A leucine in a loop of the target, a DUF1643 domain-containing protein from Alphaproteobacteria, sits among aromatic and methionine side chains of a 76-residue minibinder. All structures and outcomes here come from modelling and remain untested by experiment.

Target sequence: MSAVLSPCENYRYRLERNVSMFGPVAAVIMVNPSTADAEVDDATIRRVVGFGKRLGWSKVIVGNVFAYRATDIRHLARASDPVGPDNAMHLREILEAAEVTIVAWGTLSKLPVGLREQWRIVSETAESLTVPLKCFGVTKDGHPRHPLMISYQTALEDWCGV

Starting binder: NPERLEEALELARRYLRLRAARPSPSEQDPEADELLREVYSMMGFDTEGDLDEDGFFLNEPNFSEEELRDMIREFI

Backbone model:
Amino acid sequence: MSAVLSPCENYRYRLERNVSMFGPVAAVIMVNPSTADAEVDDATIRRVVGFGKRLGWSKVIVGNVFAYRATDIRHLARASDPVGPDNAMHLREILEAAEVTIVAWGTLSKLPVGLREQWRIVSETAESLTVPLKCFGVTKDGHPRHPLMISYQTALEDWCGV
Amino acid sequence: NPERLEEALELARRYLRLRAARPSPSEQDPEADELLREVYSMMGFDTEGDLDEDGFFLNEPNFSEEELRDMIREFI
């Protein structure tokens, strides 16, 4: 298990967890990190690992639309750069490493208005790499559901954007 | 905030009690769904996009008691 944090620790660009001996390497792209780091899981990461056990993943790599660490998503407005200077590089590497890529950032309604289009960078990067995107279903606004909002029995489906 | 934390834990206990009392696991209970929605709201999640038109969760997560308490302690 590992994580890539900025030196100031305000950003988490990447988090990895081993799930099983065998199976595909999965990526899960969410909105922003909370408290989990290299050695400590949070509730979201425990949920993602649970999906990995059910779906037969060997490892999960977690990335985010915004790398800025905040439990309250509304606090992203406090950061001068909520995306993080290295996030684009890490997102590309994550998408390249994964054998299945799940997007799961939830509805955008809690994001500050000026930040609600940033998810497009993930879609554009995946498109440039010819990486198909999966999700656990969509919210009413067409965005991919967050792992804490769905049951473990939820099936993956293709996600084609809004 | 210890007061908000205790409030959320009380709502979660009521939700879990109602969920455990369901005649079958698939049966919907408006009071239980309202309690879970309120707990999510206190944790800072917007549930609107994950509910049907009657206010029931389209895909209820069915958290264990330990999972729900851990979520509440993290987000509140």

That leucine is L148. Mutations always refer to the binder, and each candidate is built on and compared with the best design so far.

## Candidate 1: E74K

E74, in binder helix 3, hydrogen-bonds to target S34 and the A43 backbone while lying against the like-charged D42. Lysine is predicted to diminish binding sharply, and no reliable pose emerges. Despite D42, the site may suit an acid, which can accept a backbone hydrogen bond as lysine's amine cannot.

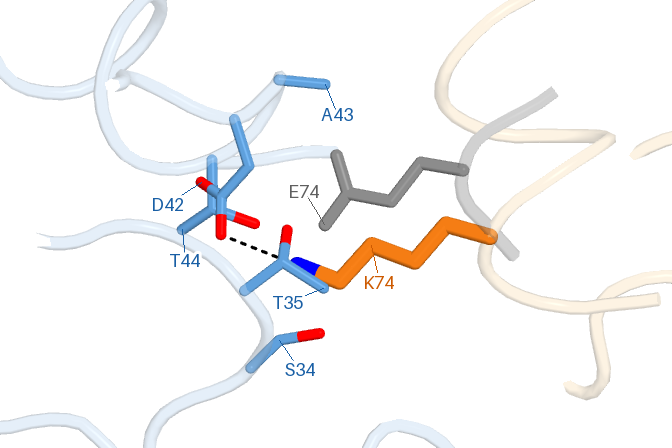
E74K near target S34, D42 and A43, with the old side chain gray, the new one orange and target residues blue. The close-ups each come from a single predicted structure, whose polar contacts are dashed; the text follows the consensus of the predictions, so the two can differ.

## Candidate 2: D50Y + N59K

In the binder's loop, D50 forms a salt bridge with target R145 and touches M149, while N59 rests on I150 and hydrogen-bonds to S151 and T154. The pair is expected to reduce affinity. The pose is uncertain, and either the lost charge pairing or disrupted hydrogen bonds could be responsible.

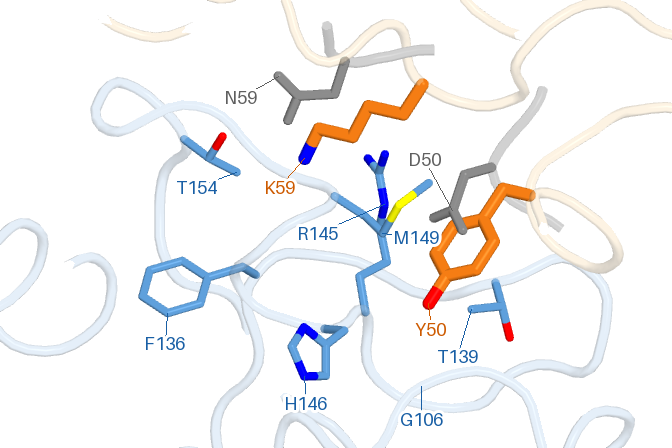
D50Y + N59K near target R145, M149 and T154.

## Candidate 3: L58I + P61A

Loop residue L58 lies against target R145, and P61 against M149 and I150. Together the mutations are predicted to diminish binding, leaving no dependable pose. Altered branching and the loss of proline's rigid ring may reshape the loop.

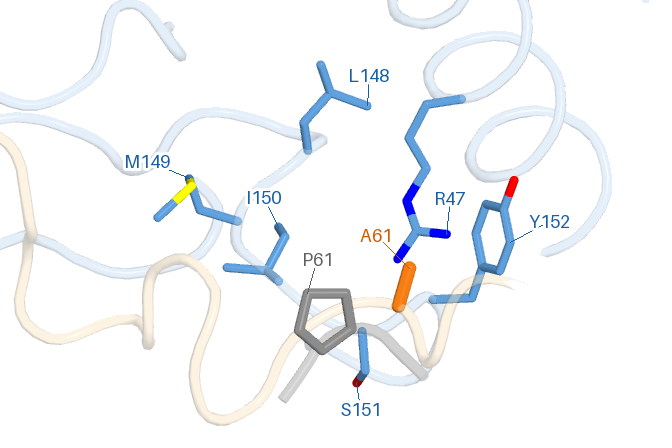
P61A, overlaid on the earlier pose, near target M149 and I150.

## Candidate 4: L51P

L51 reaches the target only through a loop backbone hydrogen bond to K140. Affinity is expected to fall with proline, and the binder cannot be placed confidently. Proline lacks an amide hydrogen and restricts the backbone, which may disturb this contact.

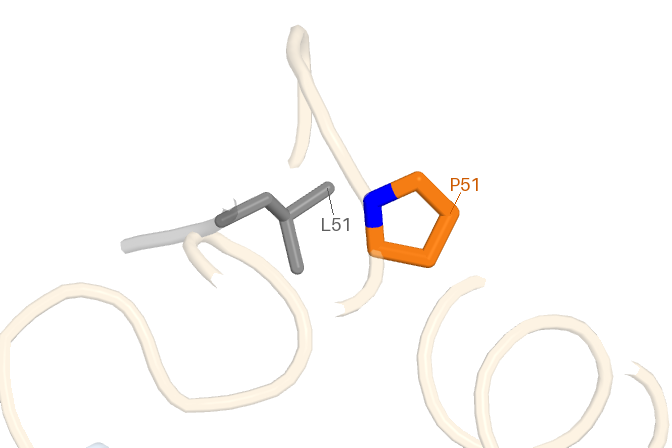
L51P, overlaid on the earlier pose, with no target residue near enough to draw.

## Candidate 5: Y40E + F75D

Y40, in helix 2, hydrogen-bonds to the target's L148 backbone and touches M149; F75, in helix 3, contacts T71 and L148. This combination is predicted to diminish binding. No trustworthy pose results, plausibly because acids make poor replacements for rings beside nonpolar side chains.

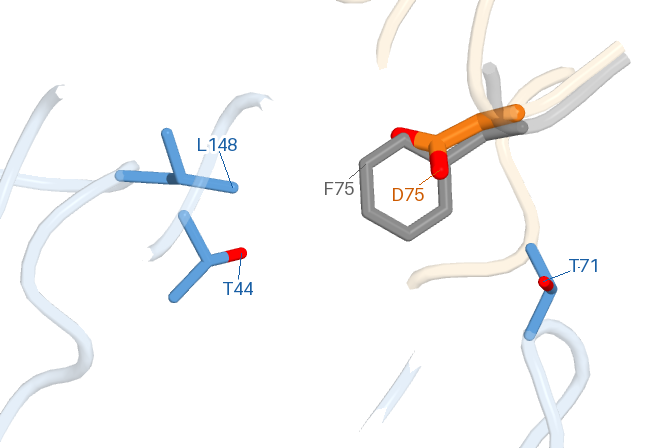
F75D, overlaid on the earlier pose, near target T44, T71 and L148.

## Candidate 6: F63W + E67Y

Loop residue F63 leans on target R47 and L148, while E67, in helix 3, pairs with R47 and hydrogen-bonds to Y152. Reduced affinity is expected, with the pose unresolved. Added bulk or the missing salt bridge could account for it.

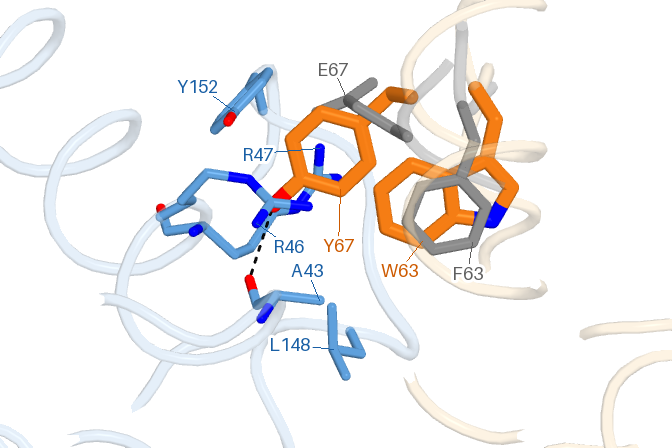
F63W + E67Y near target R47, L148 and Y152.

## Candidate 7: L51M + M71K

L51 makes its backbone bond to target K140, and M71, in helix 3, nestles against A43 and L148. The two mutations are predicted to diminish binding greatly. No credible pose remains; a charge in that nonpolar contact is a likely cause, though L51M may contribute.

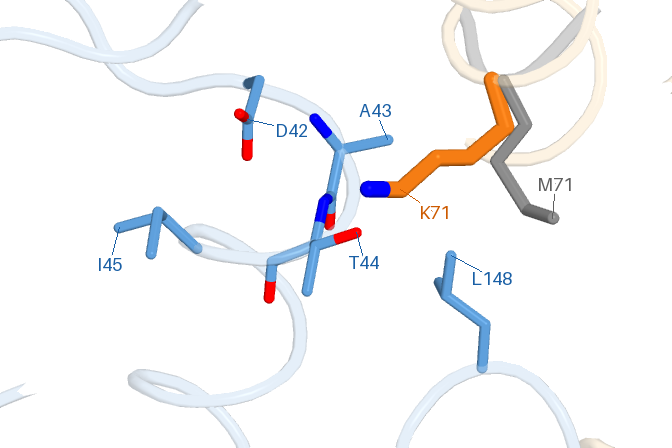
M71K, overlaid on the earlier pose, near target A43, T44 and L148.

## Candidate 8: Y40Q + D50E

Y40 contacts target L148 and M149, and D50 contacts R145 and M149. Changing both is expected to reduce affinity, and the placement is unreliable. Since glutamate preserves the charge, suspicion falls mainly on the lost tyrosine ring.

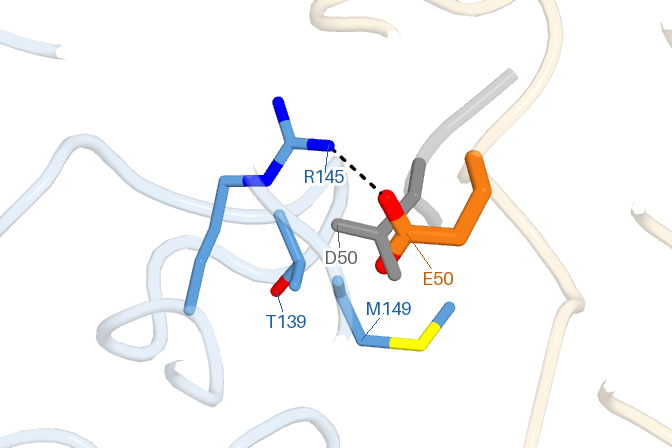
D50E near target T139, R145 and M149.

## Candidate 9: N62D

Loop residue N62 has no consistent contact with the target. Aspartate is predicted to boost binding substantially, making this the best design so far. D62 forms a salt bridge with target R47, rests on S151 and Y152, and hydrogen-bonds to the Y152 backbone; binder E74 also settles against A43. With shape almost unchanged, the added charge probably anchors the loop.

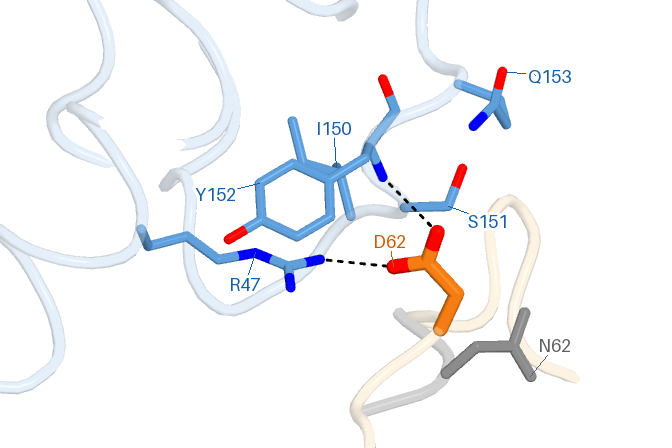
N62D near target R47, S151 and Y152.

## Candidate 10: D62Y

D62 engages target R47, S151 and Y152. Tyrosine is expected to reduce affinity severely, so aspartate stays. Y62 holds no lasting contact and binder E74 loses its packing on A43, although P61 gains a backbone hydrogen bond to R47. Neutral asparagine and tyrosine both fail to engage, suggesting a need for the acid.

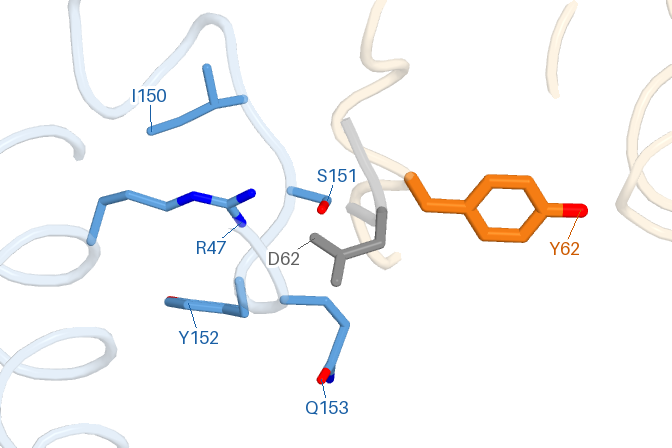
D62Y near target R47, S151 and Y152.

## Candidate 11: L51A + E74P

L51 bonds to target K140 through its backbone, and E74 contacts S34, D42 and A43. The pair is predicted to diminish binding steeply, without a settled pose. Proline removes the carboxylate and may distort helix 3, but alanine's share is unknown.

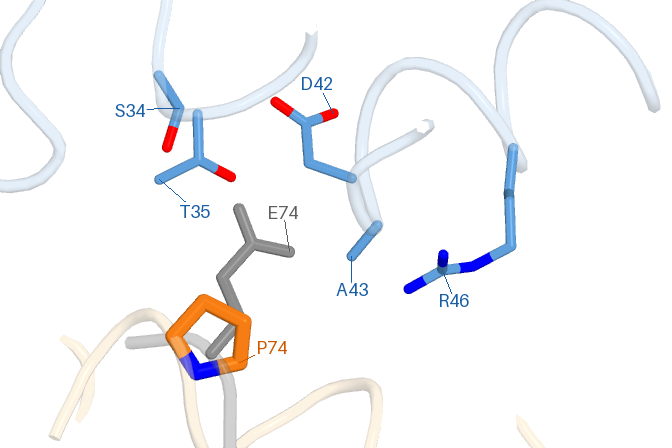
E74P, overlaid on the earlier pose, near target S34, D42 and A43.

## Candidate 12: E74Y

E74 hydrogen-bonds to target S34 and the A43 backbone, beside D42. With tyrosine, a large reduction in affinity is expected. Y74 hydrogen-bonds to S34 and T35 and lies on T35, D42 and A43, but loses the A43 backbone bond. The added contacts apparently cannot replace a carboxylate at the start of this target helix.

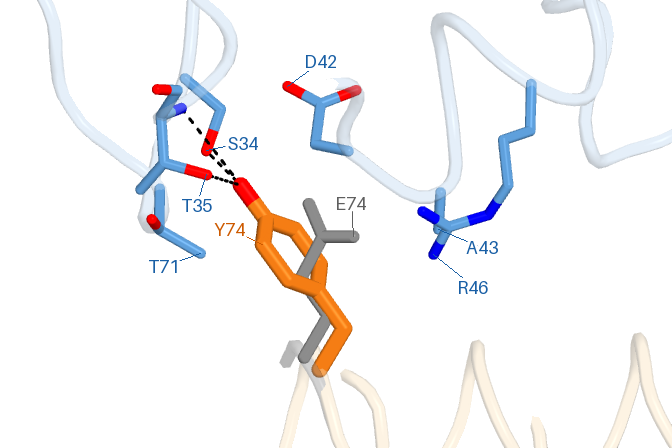
E74Y near target S34, T35, D42 and A43.

## Candidate 13: G49Y + E60K

In the loop, G49 shares a backbone hydrogen bond with target K140, and E60 only grazes S151. These mutations are predicted to boost binding, and both join N62D in the best design so far. Y49 keeps the bond and lays its ring against T107, K140 and D141, while K60 remains peripheral. Binder N59 loses a hydrogen bond to S151, and P61 leaves M149 and I150. The ring's packing probably outweighs these losses, though neither mutation is tested alone.

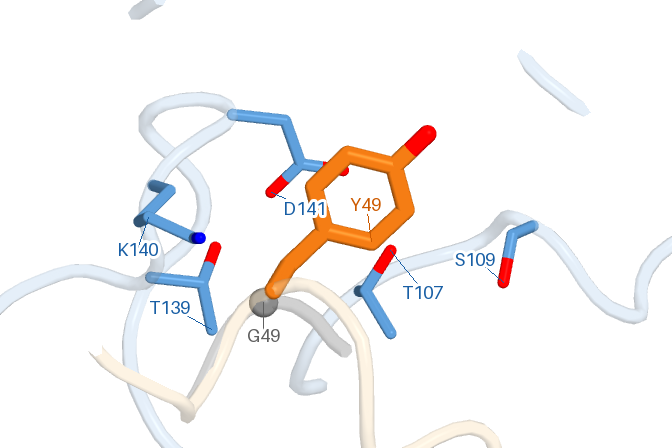
G49Y near target T107, K140 and D141.

## Candidate 14: D50E + L58S

D50 pairs with target R145 and touches M149, while L58 now only brushes K140 and R145. Enhanced affinity is expected, and both mutations are carried forward. E50 preserves both contacts and S58 adds a hydrogen bond to R145, although binder T47 leaves M149. The arginine may favor a second polar partner, but credit cannot be divided. The result also points toward Y40Q as the liability in candidate 8.

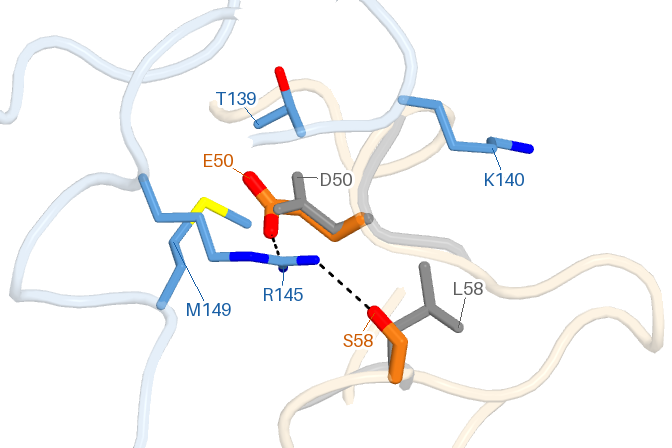
D50E + L58S near target K140, R145 and M149.

## Candidate 15: E74D

E74 sits against target D42, hydrogen-bonding to S34 and the A43 backbone. Aspartate is predicted to leave binding essentially unchanged, and glutamate is retained. D74 keeps the D42 and A43 contacts and trades the S34 bond for a salt bridge with R46. Either acid seems able to serve here.

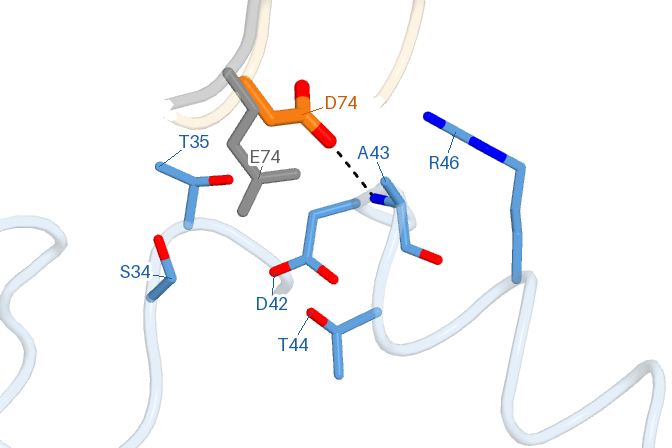
E74D near target S34, D42, A43 and R46.

## Candidate 16: L51E + K60L

L51 makes its backbone bond to target K140, and K60 skims S151. The pair is expected to reduce affinity markedly and is not kept. Both new residues preserve those contacts and binder Y49 gains one with target S109, but binder N59 and D62 each lose a hydrogen bond to S151. The loop may shift, although the contacts do not fully explain so large a drop.

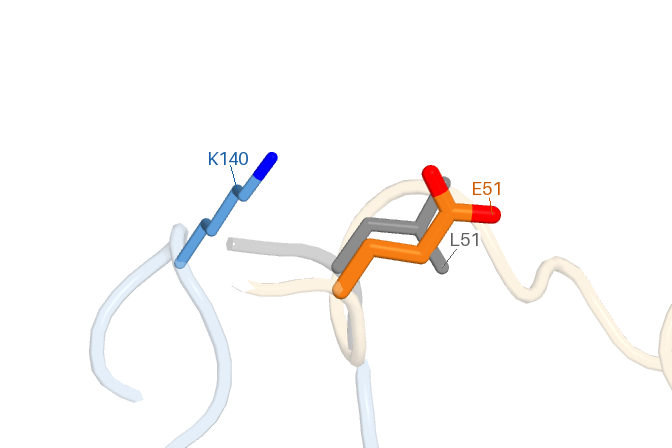
L51E near target K140.

## The final design

Candidate 14 is best overall. It carries G49Y + D50E + L58S + E60K + N62D, has a confidently modelled interface, and is predicted to bind far better than the start.

Final binder: NPERLEEALELARRYLRLRAARPSPSEQDPEADELLREVYSMMGFDTEYELDEDGFFSNKPDFSEEELRDMIREFI

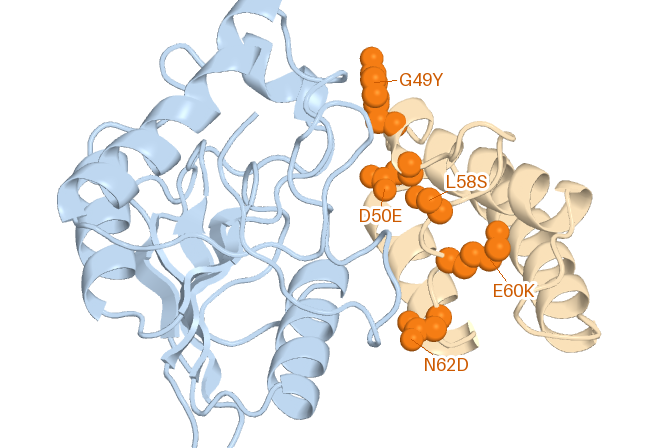
The final complex, with the target pale blue, the binder pale orange and side chains differing from the start as orange spheres.

## What the target wants

The predictions favor nonpolar cover for target L148 and M149, supplied by binder Y40, F45, M71 and F75, with acids facing the surrounding basic residues. Binder D62, the clearest single gain, joins E67 at target R47. Binder E50 and S58 meet R145, D70 meets R46, and E48 meets K140. Position 74 favors glutamate or aspartate at the target's A43 backbone. An aromatic ring at 49 appears to suit target T107, K140 and D141, while binder N59 supplies hydrogen bonds to S151 and T154.

The predictions disfavor tyrosine at 62, lysine or tyrosine at 74, and proline at 51. Paired mutations also argue, less directly, against charges at 40, 71 and 75, proline at 74, and any replacement of L51.